Designing a nanobody against the LprI N-terminal domain-containing protein of Pseudoalteromonas

A single tryptophan stands out in the lysozyme inhibitor LprI N-terminal domain-containing protein from Pseudoalteromonas. It lies in a helix near the end of the target chain, its broad indole ring close in sequence to lysines and an arginine. The binder is a nanobody (VHH) of 121 residues. All structures and binding outcomes here come from computation, and none has been measured.

Target sequence: MAVLKQISTQRVFAGGIKDAAHAEHIAKQAEVAENDYELIFDELEIQALRRALYSKESDYLFFDYMAAVTEFGETSSEAVAAKQAWLTQRNAIKATYTKPE

Starting nanobody: QVQLVETGGGLVQPGGSLRLSCAASGFPFSRLFAGWARQVPGKGLEWVSYITTDGNPYYQDSVKGRFTISRDNAKSTVYLQMNSLKPEDTAVYYCATVDVEDEDEGGEISWGQGTQVTVSS

Predicted structure:
Amino acid sequence: MAVLKQISTQRVFAGGIKDAAHAEHIAKQAEVAENDYELIFDELEIQALRRALYSKESDYLFFDYMAAVTEFGETSSEAVAAKQAWLTQRNAIKATYTKPE
Amino acid sequence: QVQLVETGGGLVQPGGSLRLSCAASGFPFSRLFAGWARQVPGKGLEWVSYITTDGNPYYQDSVKGRFTISRDNAKSTVYLQMNSLKPEDTAVYYCATVDVEDEDEGGEISWGQGTQVTVSS
Repeated sequence: MAVLKQISTQRVFAGGIKDAAHAEHIAKQAEVAENDYELIFDELEIQALRRALYSKESDYLFFDYMAAVTEFGETSSEAVAAKQAWLTQRNAIKATYTKPE
Repeated sequence: QVQLVETGGGLVQPGGSLRLSCAASGFPFSRLFAGWARQVPGKGLEWVSYITTDGNPYYQDSVKGRFTISRDNAKSTVYLQMNSLKPEDTAVYYCATVDVEDEDEGGEISWGQGTQVTVSS
């Protein structure tokens, strides 16, 4: 189950949140603006959410990187650039869903 | 650090089959992409197949339909079933893993020591 944290105060104001639609409803009742809360999932939920986005948005870049390694060599400028493209997208996805401390 | 140990290589006739295994230790295997690369003498390293943390496989075109990758997270092991082997499949096969959940570092490939696969009459 996830919690809602108000960005401006850094305070958790709701728990037992199931999804984004539930979060929106509860935030509205709490008079927290749409852009002033974040939904925080537990670690297993974060892993699942990240995996879904990796599958859509970054895994194909990993394929591109491996193809470049095969054709040009791991230390080639083509493989290095492809690796960077993959890591940039993957790390953006990780930043979207931050694991709890 | 992850340690990777390959087994299952050997000599096989064309059309034959081999199953490679790679046992991982020293790191939570469920966080790892796992796969296989091969090196033919006199050529560079070539990716063969990998499998994502949630079990989605990918194959190089030259092995599709003949090779099957799988993983067993309980045993920290990735497998490569190689069927309909051809002389051009002869290579040293390396297990490889990548930690995709690393918050501080990502994309560094960990390699095993390799196992020889020879397809010859």

Residues are numbered sequentially along each chain, not by an antibody scheme. Every substitution is in the nanobody, and each mutant is made from and compared with the working design, the best so far. The starting nanobody fills that role at first. The model cannot place it reliably on the target, so its residues have no dependable contacts.

Mutant 1. F33Q replaces an aromatic ring in CDR1 with an amide, while E101I and E105A remove acids from CDR3. Predicted affinity decreases. The placement stays uncertain, so no contact can account for the loss.

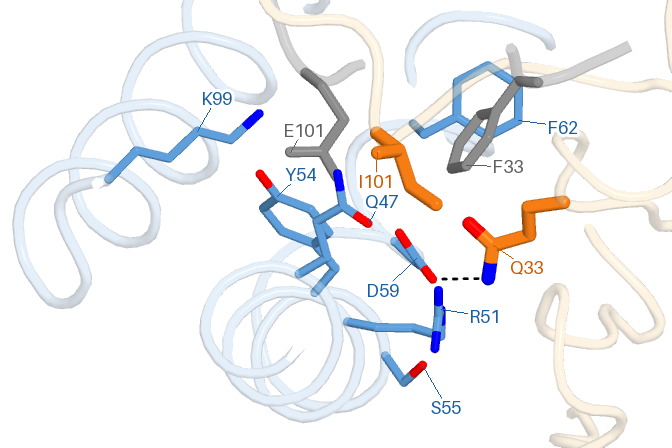
E101I and F33Q near target Arg51, Tyr54, Asp59 and Phe62, with old side chains in gray, new ones in orange and target residues in blue. In every panel, a dashed line is a polar contact in that particular model; the text goes by what most predictions agree on, which may be fewer bonds.

Mutant 2. V98G, E101I and I109R all fall in CDR3, deleting a small branched side chain, making an acid nonpolar and giving a nonpolar position a positive charge. By the model, this mutant is less likely to bind. It too lacks a trustworthy pose, and the cause remains open.

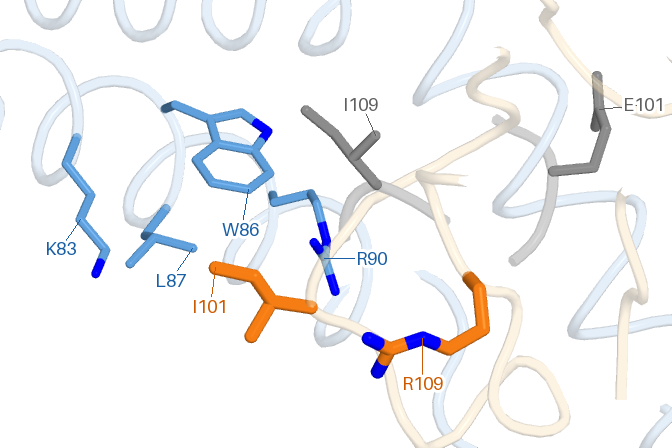
E101I and I109R near target Lys83, Trp86, Leu87 and Arg90, with the old binder laid onto the new pose.

Mutant 3. Y50K exchanges a CDR2 ring for a flexible cation, and V98I adds a carbon in CDR3. The pair is predicted to be harmful. With the binding geometry still unsettled, the contacts offer no explanation.

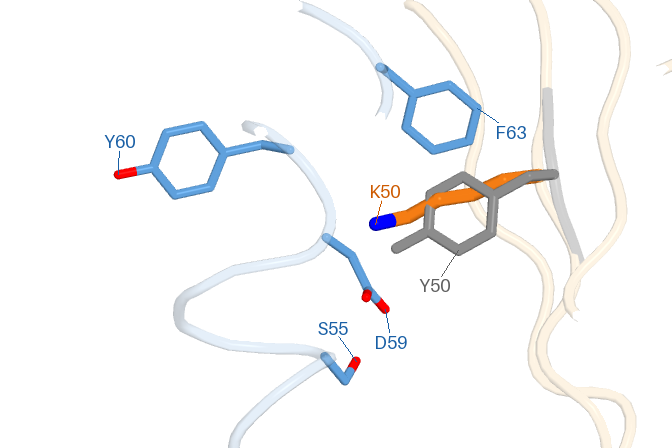
Y50K near target Ser55, Asp59, Tyr60 and Phe63, with the old binder laid onto the new pose.

Mutant 4. T52S trims a methyl group from CDR2, and V98W puts a large indole into CDR3. Predicted affinity is about the same. The added aromatic surface brings no definite pose, and neither substitution is kept.

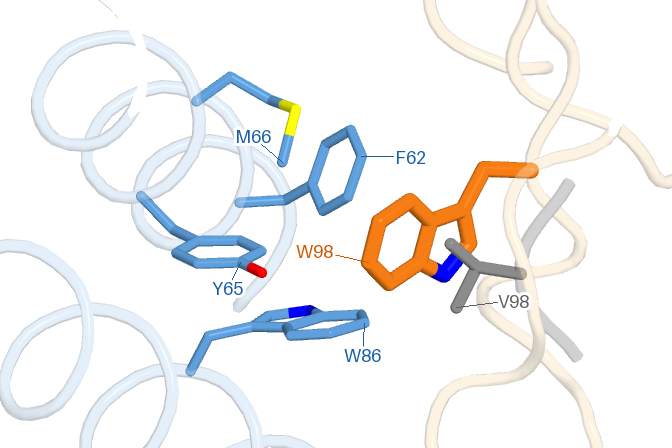
V98W near target Phe62, Tyr65, Met66 and Trp86.

Mutant 5. D54K reverses a charge in CDR2, while in CDR3 D102Y turns an acid into a ring and I109L shifts a branch point. Predicted affinity is lower, again with no reliable interface to interpret. The starting nanobody remains the working design.

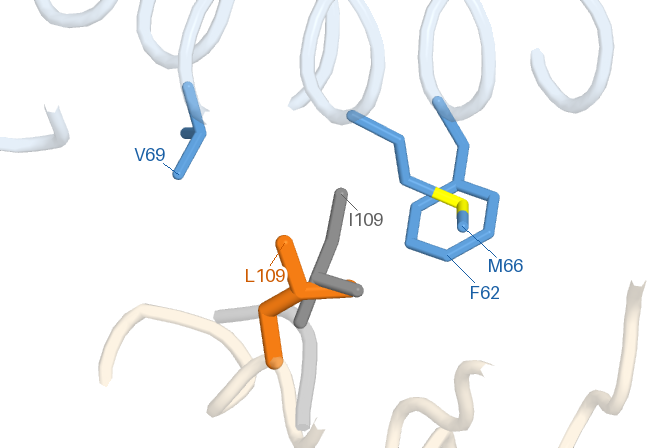
I109L near target Phe62, Met66 and Val69, with the old binder laid onto the new pose.

Mutant 6. F33Y adds a hydroxyl to the CDR1 ring, Y58L makes a CDR2 side chain aliphatic, and E105S shortens and neutralizes one in CDR3. Predicted affinity increases, and a credible pose emerges. Binder Tyr33 lies against target Asp59 and Phe62 and hydrogen-bonds to Asp59 and Arg90. Binder Leu58 meets target Phe63, while Ser105 has no lasting partner. Tyrosine plausibly suits a spot where aromatic and charged groups adjoin, though its share of the gain is not isolated. All three substitutions enter the working design.

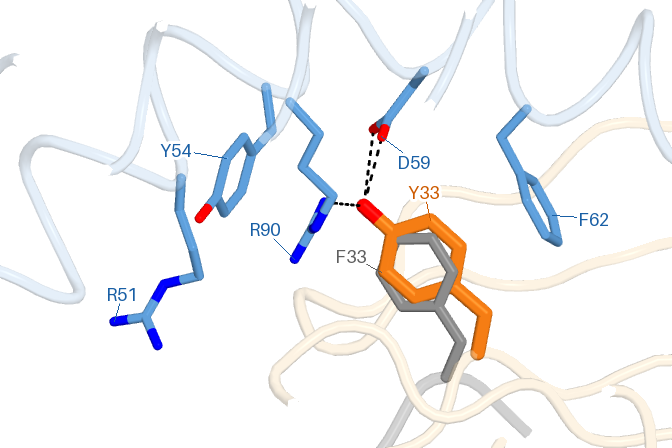
F33Y among target Arg51, Tyr54, Asp59, Phe62 and Arg90.

Mutant 7. L32A shrinks a CDR1 residue with no stable target contact, and D102G removes a CDR3 side chain that only grazes target Lys94. The model makes this mutant far more likely to bind. Ala32 stays out of contact, but the Gly102 backbone hydrogen-bonds to Lys94, and the binder's Ser105 backbone to target Arg90. Arg90 gives up its bond to binder Tyr33 and its packing with Val100. Glycine may let the loop turn its backbone toward these basic residues, although Ala32 could contribute indirectly. Both substitutions are carried forward.

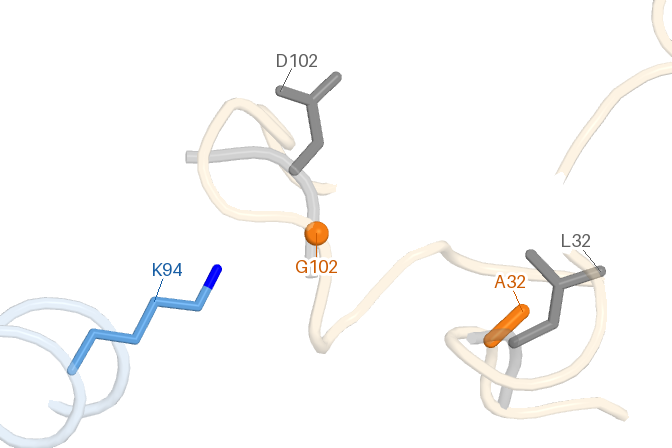
D102G and L32A, with target Lys94.

Mutant 8. Y50L alters a CDR2 ring resting on target Phe63 and Met66. S105Y and G107F enlarge CDR3 residues whose backbones bond to target Arg90 and Tyr65, respectively. Predicted affinity falls sharply. Leu50 keeps both partners, but Tyr105 merely brushes Leu87, and Phe107 lies against Trp86, Leu87 and Arg90 with a backbone bond to Lys83. Both original backbone bonds vanish, as does binder Val98's contact with Met66 and Trp86. The new rings probably displace the loop.

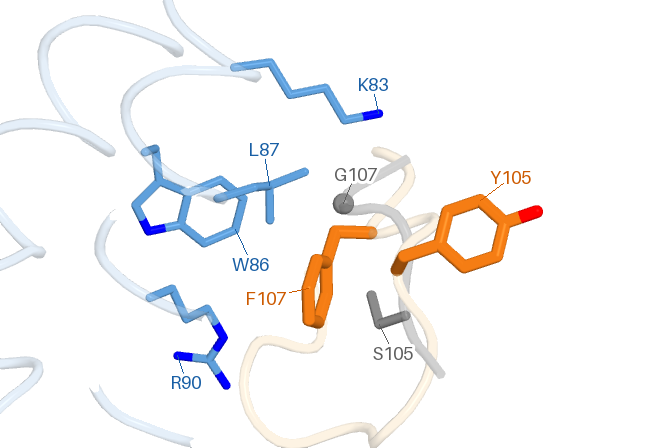
G107F and S105Y beside target Lys83, Trp86, Leu87 and Arg90.

Mutant 9. L58Y restores tyrosine where leucine touches target Phe63, and G102N adds a side chain where the backbone bonds to target Lys94. Together they are predicted to be very harmful. Tyr58 still reaches Phe63, but Asn102 has no regular partner. Binder Glu101 trades its salt bridge with target Arg51 for one with Arg90, and binder Glu103 loses its bridge to Arg50. This suggests a rearranged CDR3 more than a local problem at position 58.

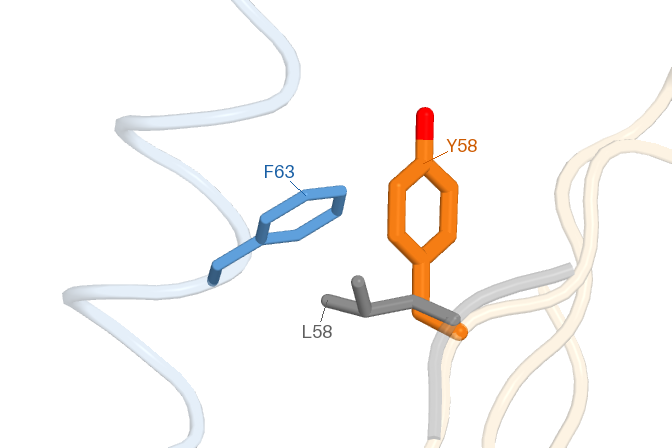
L58Y beside target Phe63.

Mutant 10. S105Y, G107W and I109Y put rings into CDR3. The first two replace residues backbone-bonded to target Arg90 and Tyr65, while Ile109 nestles among target Tyr65, Met66, Val69 and Glu74. Predicted affinity is much lower. Tyr105 only skims Arg90, Trp107 meets Trp86, and Tyr109 retains just Met66. Binder Val100 leaves Trp86, and framework Leu45 leaves target Thr70. As in mutant 8, extra bulk seems to disturb a close fit.

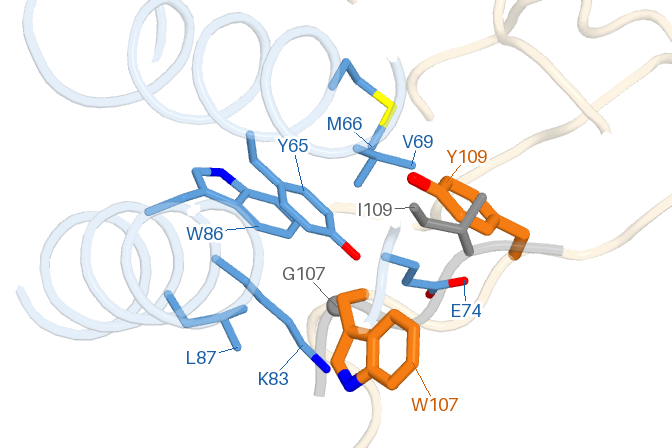
I109Y and G107W near target Tyr65, Met66, Val69, Glu74 and Trp86.

Mutant 11. Y50N removes the ring against target Phe63 and Met66. V100I enlarges a CDR3 residue that touches target Trp86 and bonds through its backbone to Arg90 and Lys94, and G102E alters another backbone partner of Lys94. The mutant is far less likely to bind, by the model. Asn50 keeps only Phe63, and Ile100 moves to Tyr54, losing its backbone bonds. Glu102 preserves the Lys94 bond, so glycine is not strictly required for it. Weaker nonpolar packing is a likely cause, since framework Leu45 and Trp47 also leave target Thr70 and Ala67.

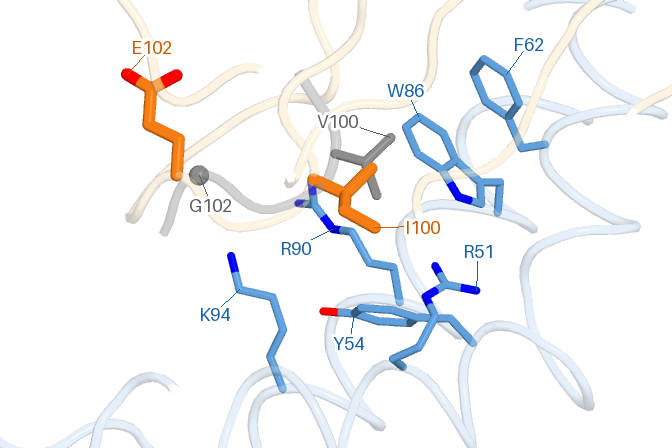
V100I and G102E near target Tyr54, Trp86, Arg90 and Lys94.

Mutant 12. Y33W replaces the tyrosine that lies on target Asp59 and Phe62 and hydrogen-bonds to Asp59. T53P replaces a CDR2 threonine bonded to target Arg51. Predicted affinity decreases greatly. Trp33 extends its packing to Phe63, but both hydrogen bonds disappear, and Pro53 hardly reaches Arg51. Framework Trp111 also loses its bond to target Glu74. The larger ring and a new salt bridge from binder Asp54 to Arg51 apparently cannot compensate.

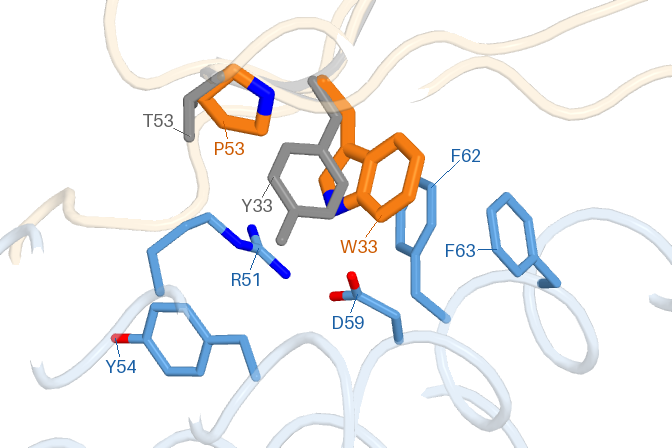
Y33W and T53P near target Arg51, Asp59, Phe62 and Phe63.

Mutant 13. Y33F deletes the hydroxyl from the residue bonded to target Asp59, D54S shortens a side chain lying along target Arg51, and S105E returns an acid to the position backbone-bonded to target Arg90. The combination is predicted to be strongly harmful. Phe33 touches Asp59, Phe62 and Phe63 without a hydrogen bond. Ser54 makes only slight contact with Arg51, as does Glu105 with Leu87 and Arg90. The lost bonds may explain the decline, and a nearby arginine evidently does not guarantee an acid a salt bridge.

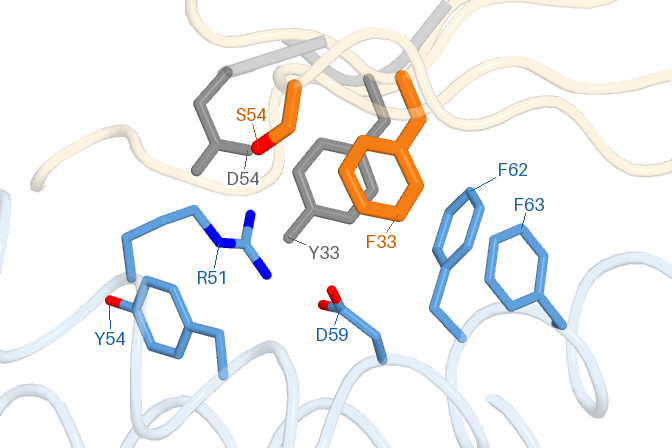
Y33F and D54S near target Arg51, Asp59, Phe62 and Phe63.

Mutant 14. T53Y replaces the threonine bonded to target Arg51, and L58S replaces the leucine against target Phe63. The pair is predicted to be harmless, with no clear benefit. Tyr53 lies along Gln47, Arg51 and Tyr54 and bonds to the Gln47 backbone, and binder Asp54 gains a salt bridge to Arg51. Ser58 loses contact, and binder Tyr50 and Val98 leave target Met66. Gains and losses may cancel, and the working design stays as it is.

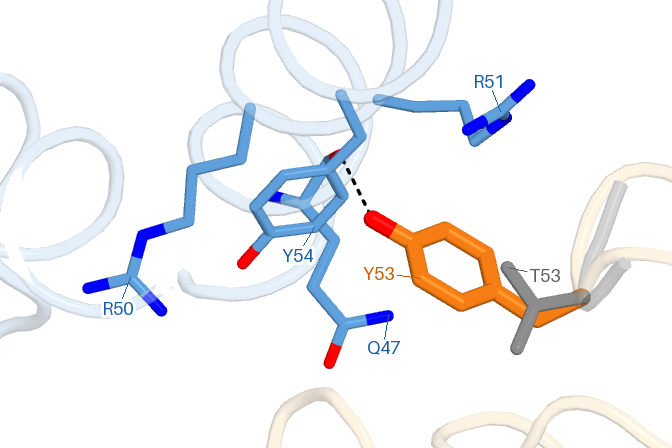
T53Y beside target Gln47, Arg50, Arg51 and Tyr54.

Mutant 15. L58G removes the side chain touching target Phe63. V100P changes the valine that meets target Trp86 and is backbone-bonded to Arg90 and Lys94, and I109Q makes the residue among Tyr65, Met66, Val69 and Glu74 polar. Predicted affinity drops steeply. Gly58 scarcely meets Phe63, Pro100 shifts to Tyr54 and keeps only the Arg90 bond, and Gln109 offers just a hydrogen bond to Tyr65. Binder Glu101 also loses its bridge to target Arg51. A new polar contact seems a poor exchange for so much nonpolar packing.

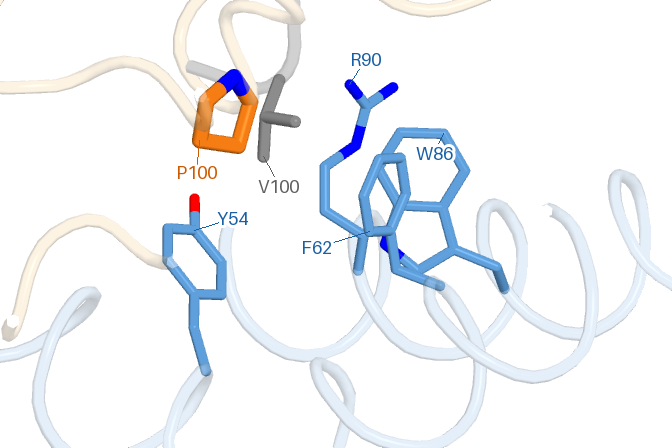
V100P near target Tyr54, Phe62, Trp86 and Arg90.

Mutant 16. Y33F, V100I and S105H each look modest, but the old residues hydrogen-bond to the target: Tyr33 to Asp59, the Val100 backbone to Arg90 and Lys94, and the Ser105 backbone to Arg90. By the model, binding becomes much less likely. No dependable pose survives, perhaps because several anchors are disturbed at once.

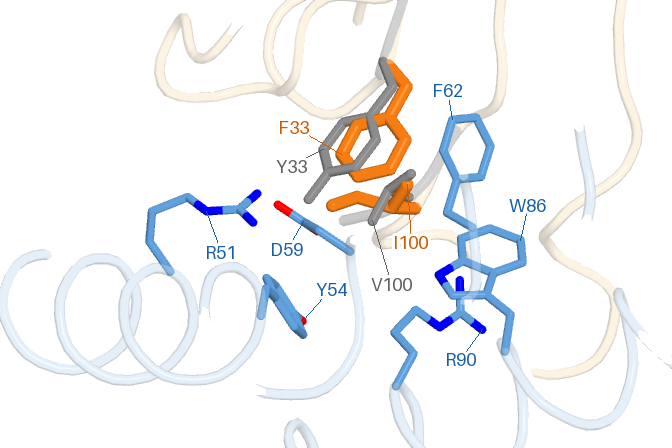
V100I and Y33F near target Asp59, Phe62, Trp86 and Arg90.

Mutant 17. Y33S removes the ring against target Asp59 and Phe62, Y50F takes the hydroxyl from the ring on Phe63 and Met66, and E101P removes the CDR3 acid paired with target Arg51. Predicted affinity is far lower, and the model can no longer settle on a placement. Losing a ring and a salt bridge while constraining the loop could explain this, but the effects cannot be separated.

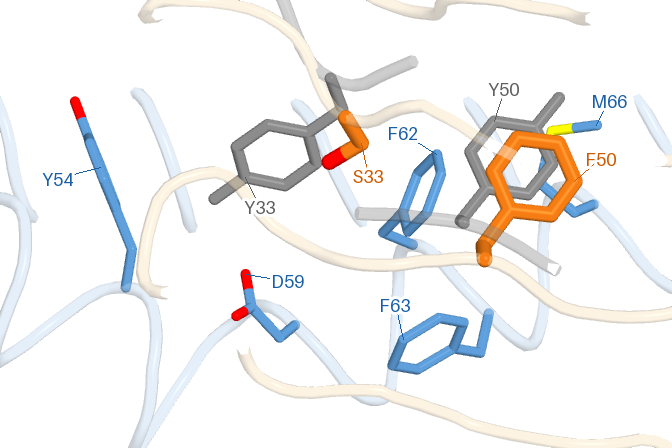
Y50F and Y33S near target Asp59, Phe62, Phe63 and Met66.

Mutant 18. D54S shortens the CDR2 residue along target Arg51. In CDR3, D104N neutralizes an acid with no consistent partner, and G106N adds an amide where glycine grazes target Lys83 and Leu87. These substitutions are predicted to be helpful and join the working design. Ser54 touches Arg51 only lightly, and the asparagines gain no partners. Binder Ser105 adds a side-chain hydrogen bond to target Arg90, while Val98 loses Met66. A better-seated loop is possible, though the contacts explain little. The presence of D54S here suggests that mutant 13 suffered mainly from Y33F or S105E.

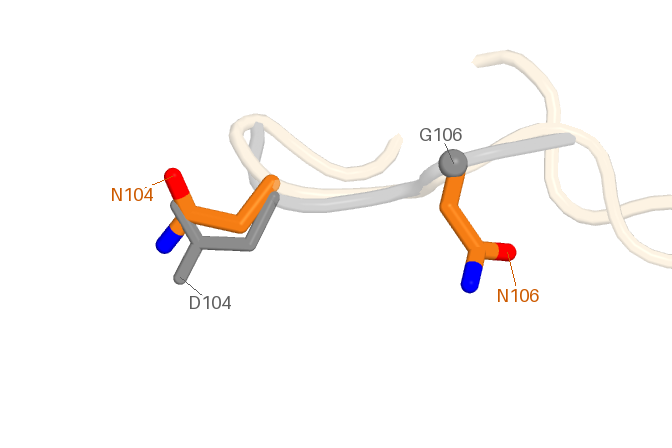
G106N and D104N, with no target residue close enough to be drawn.

Mutant 19. E101N removes the acid that lies against target Arg51 and forms a salt bridge with it, and G102R puts a cation where the backbone bonds to target Lys94. Predicted affinity decreases markedly. Asn101 only brushes Lys94, Arg102 finds no stable partner, and the binder's Val100 backbone releases Arg90 and Lys94. The more positive loop is probably ill suited to this basic surface.

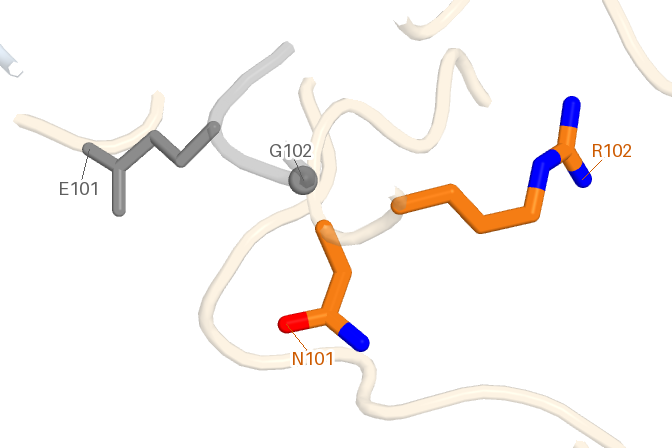
E101N and G102R, with the old binder laid onto the new pose and no target residue close enough to be drawn.

The best design overall is mutant 18, which carries L32A, F33Y, D54S, Y58L, D102G, D104N, E105S and G106N. Its modelled interface is confident, and its predicted affinity is far higher than that of the starting nanobody.

Final nanobody: QVQLVETGGGLVQPGGSLRLSCAASGFPFSRAYAGWARQVPGKGLEWVSYITTSGNPLYQDSVKGRFTISRDNAKSTVYLQMNSLKPEDTAVYYCATVDVEGENSNGEISWGQGTQVTVSS

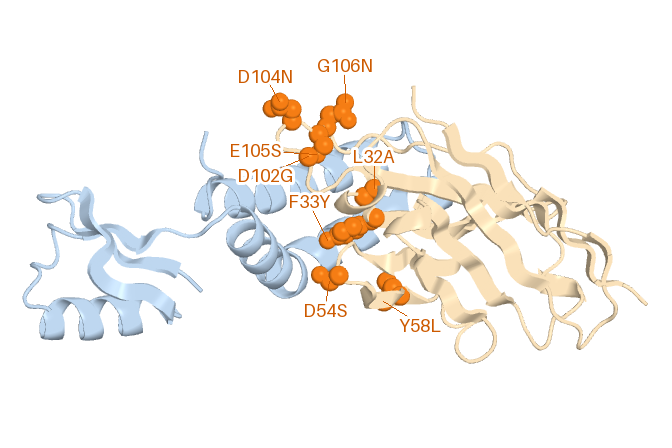
The final complex, with the target in pale blue, the binder in pale orange and the side chains that differ from the start as orange spheres.

On the target's nonpolar helical surface, the predictions favor side chains that fit closely. Binder Val98 meets Phe62 and Trp86, Val100 meets Trp86, and Ile109 sits among Tyr65, Met66, Val69 and Glu74. Binder Tyr50 covers Phe63 and Met66, assisted at Phe63 by Leu58, which appears more negotiable. Position 33 favors tyrosine, whose ring reaches target Phe62 while it hydrogen-bonds to Asp59. Framework Leu45, Trp47 and Trp111 extend the interface to target Thr70, Ala67 and Glu74, respectively.

At the basic edge, the predictions favor well-placed acids and an accessible backbone. Binder Glu101 pairs with target Arg51, and Glu103 with Arg50 and Lys99, whereas the acids at 54, 102, 104 and 105 appear dispensable. The backbones of binder Val100, Gly102 and Ser105 engage Arg90 and Lys94, and that of Gly107 bonds to Tyr65, with glycine preferred at 102 and 107 and serine at 105. The changes to avoid are bulky rings at 105, 107 and 109, replacement of Tyr33 or Val100, and a more positive loop at 101 and 102. Because the substitutions were tested in groups, these preferences for individual positions remain inferences.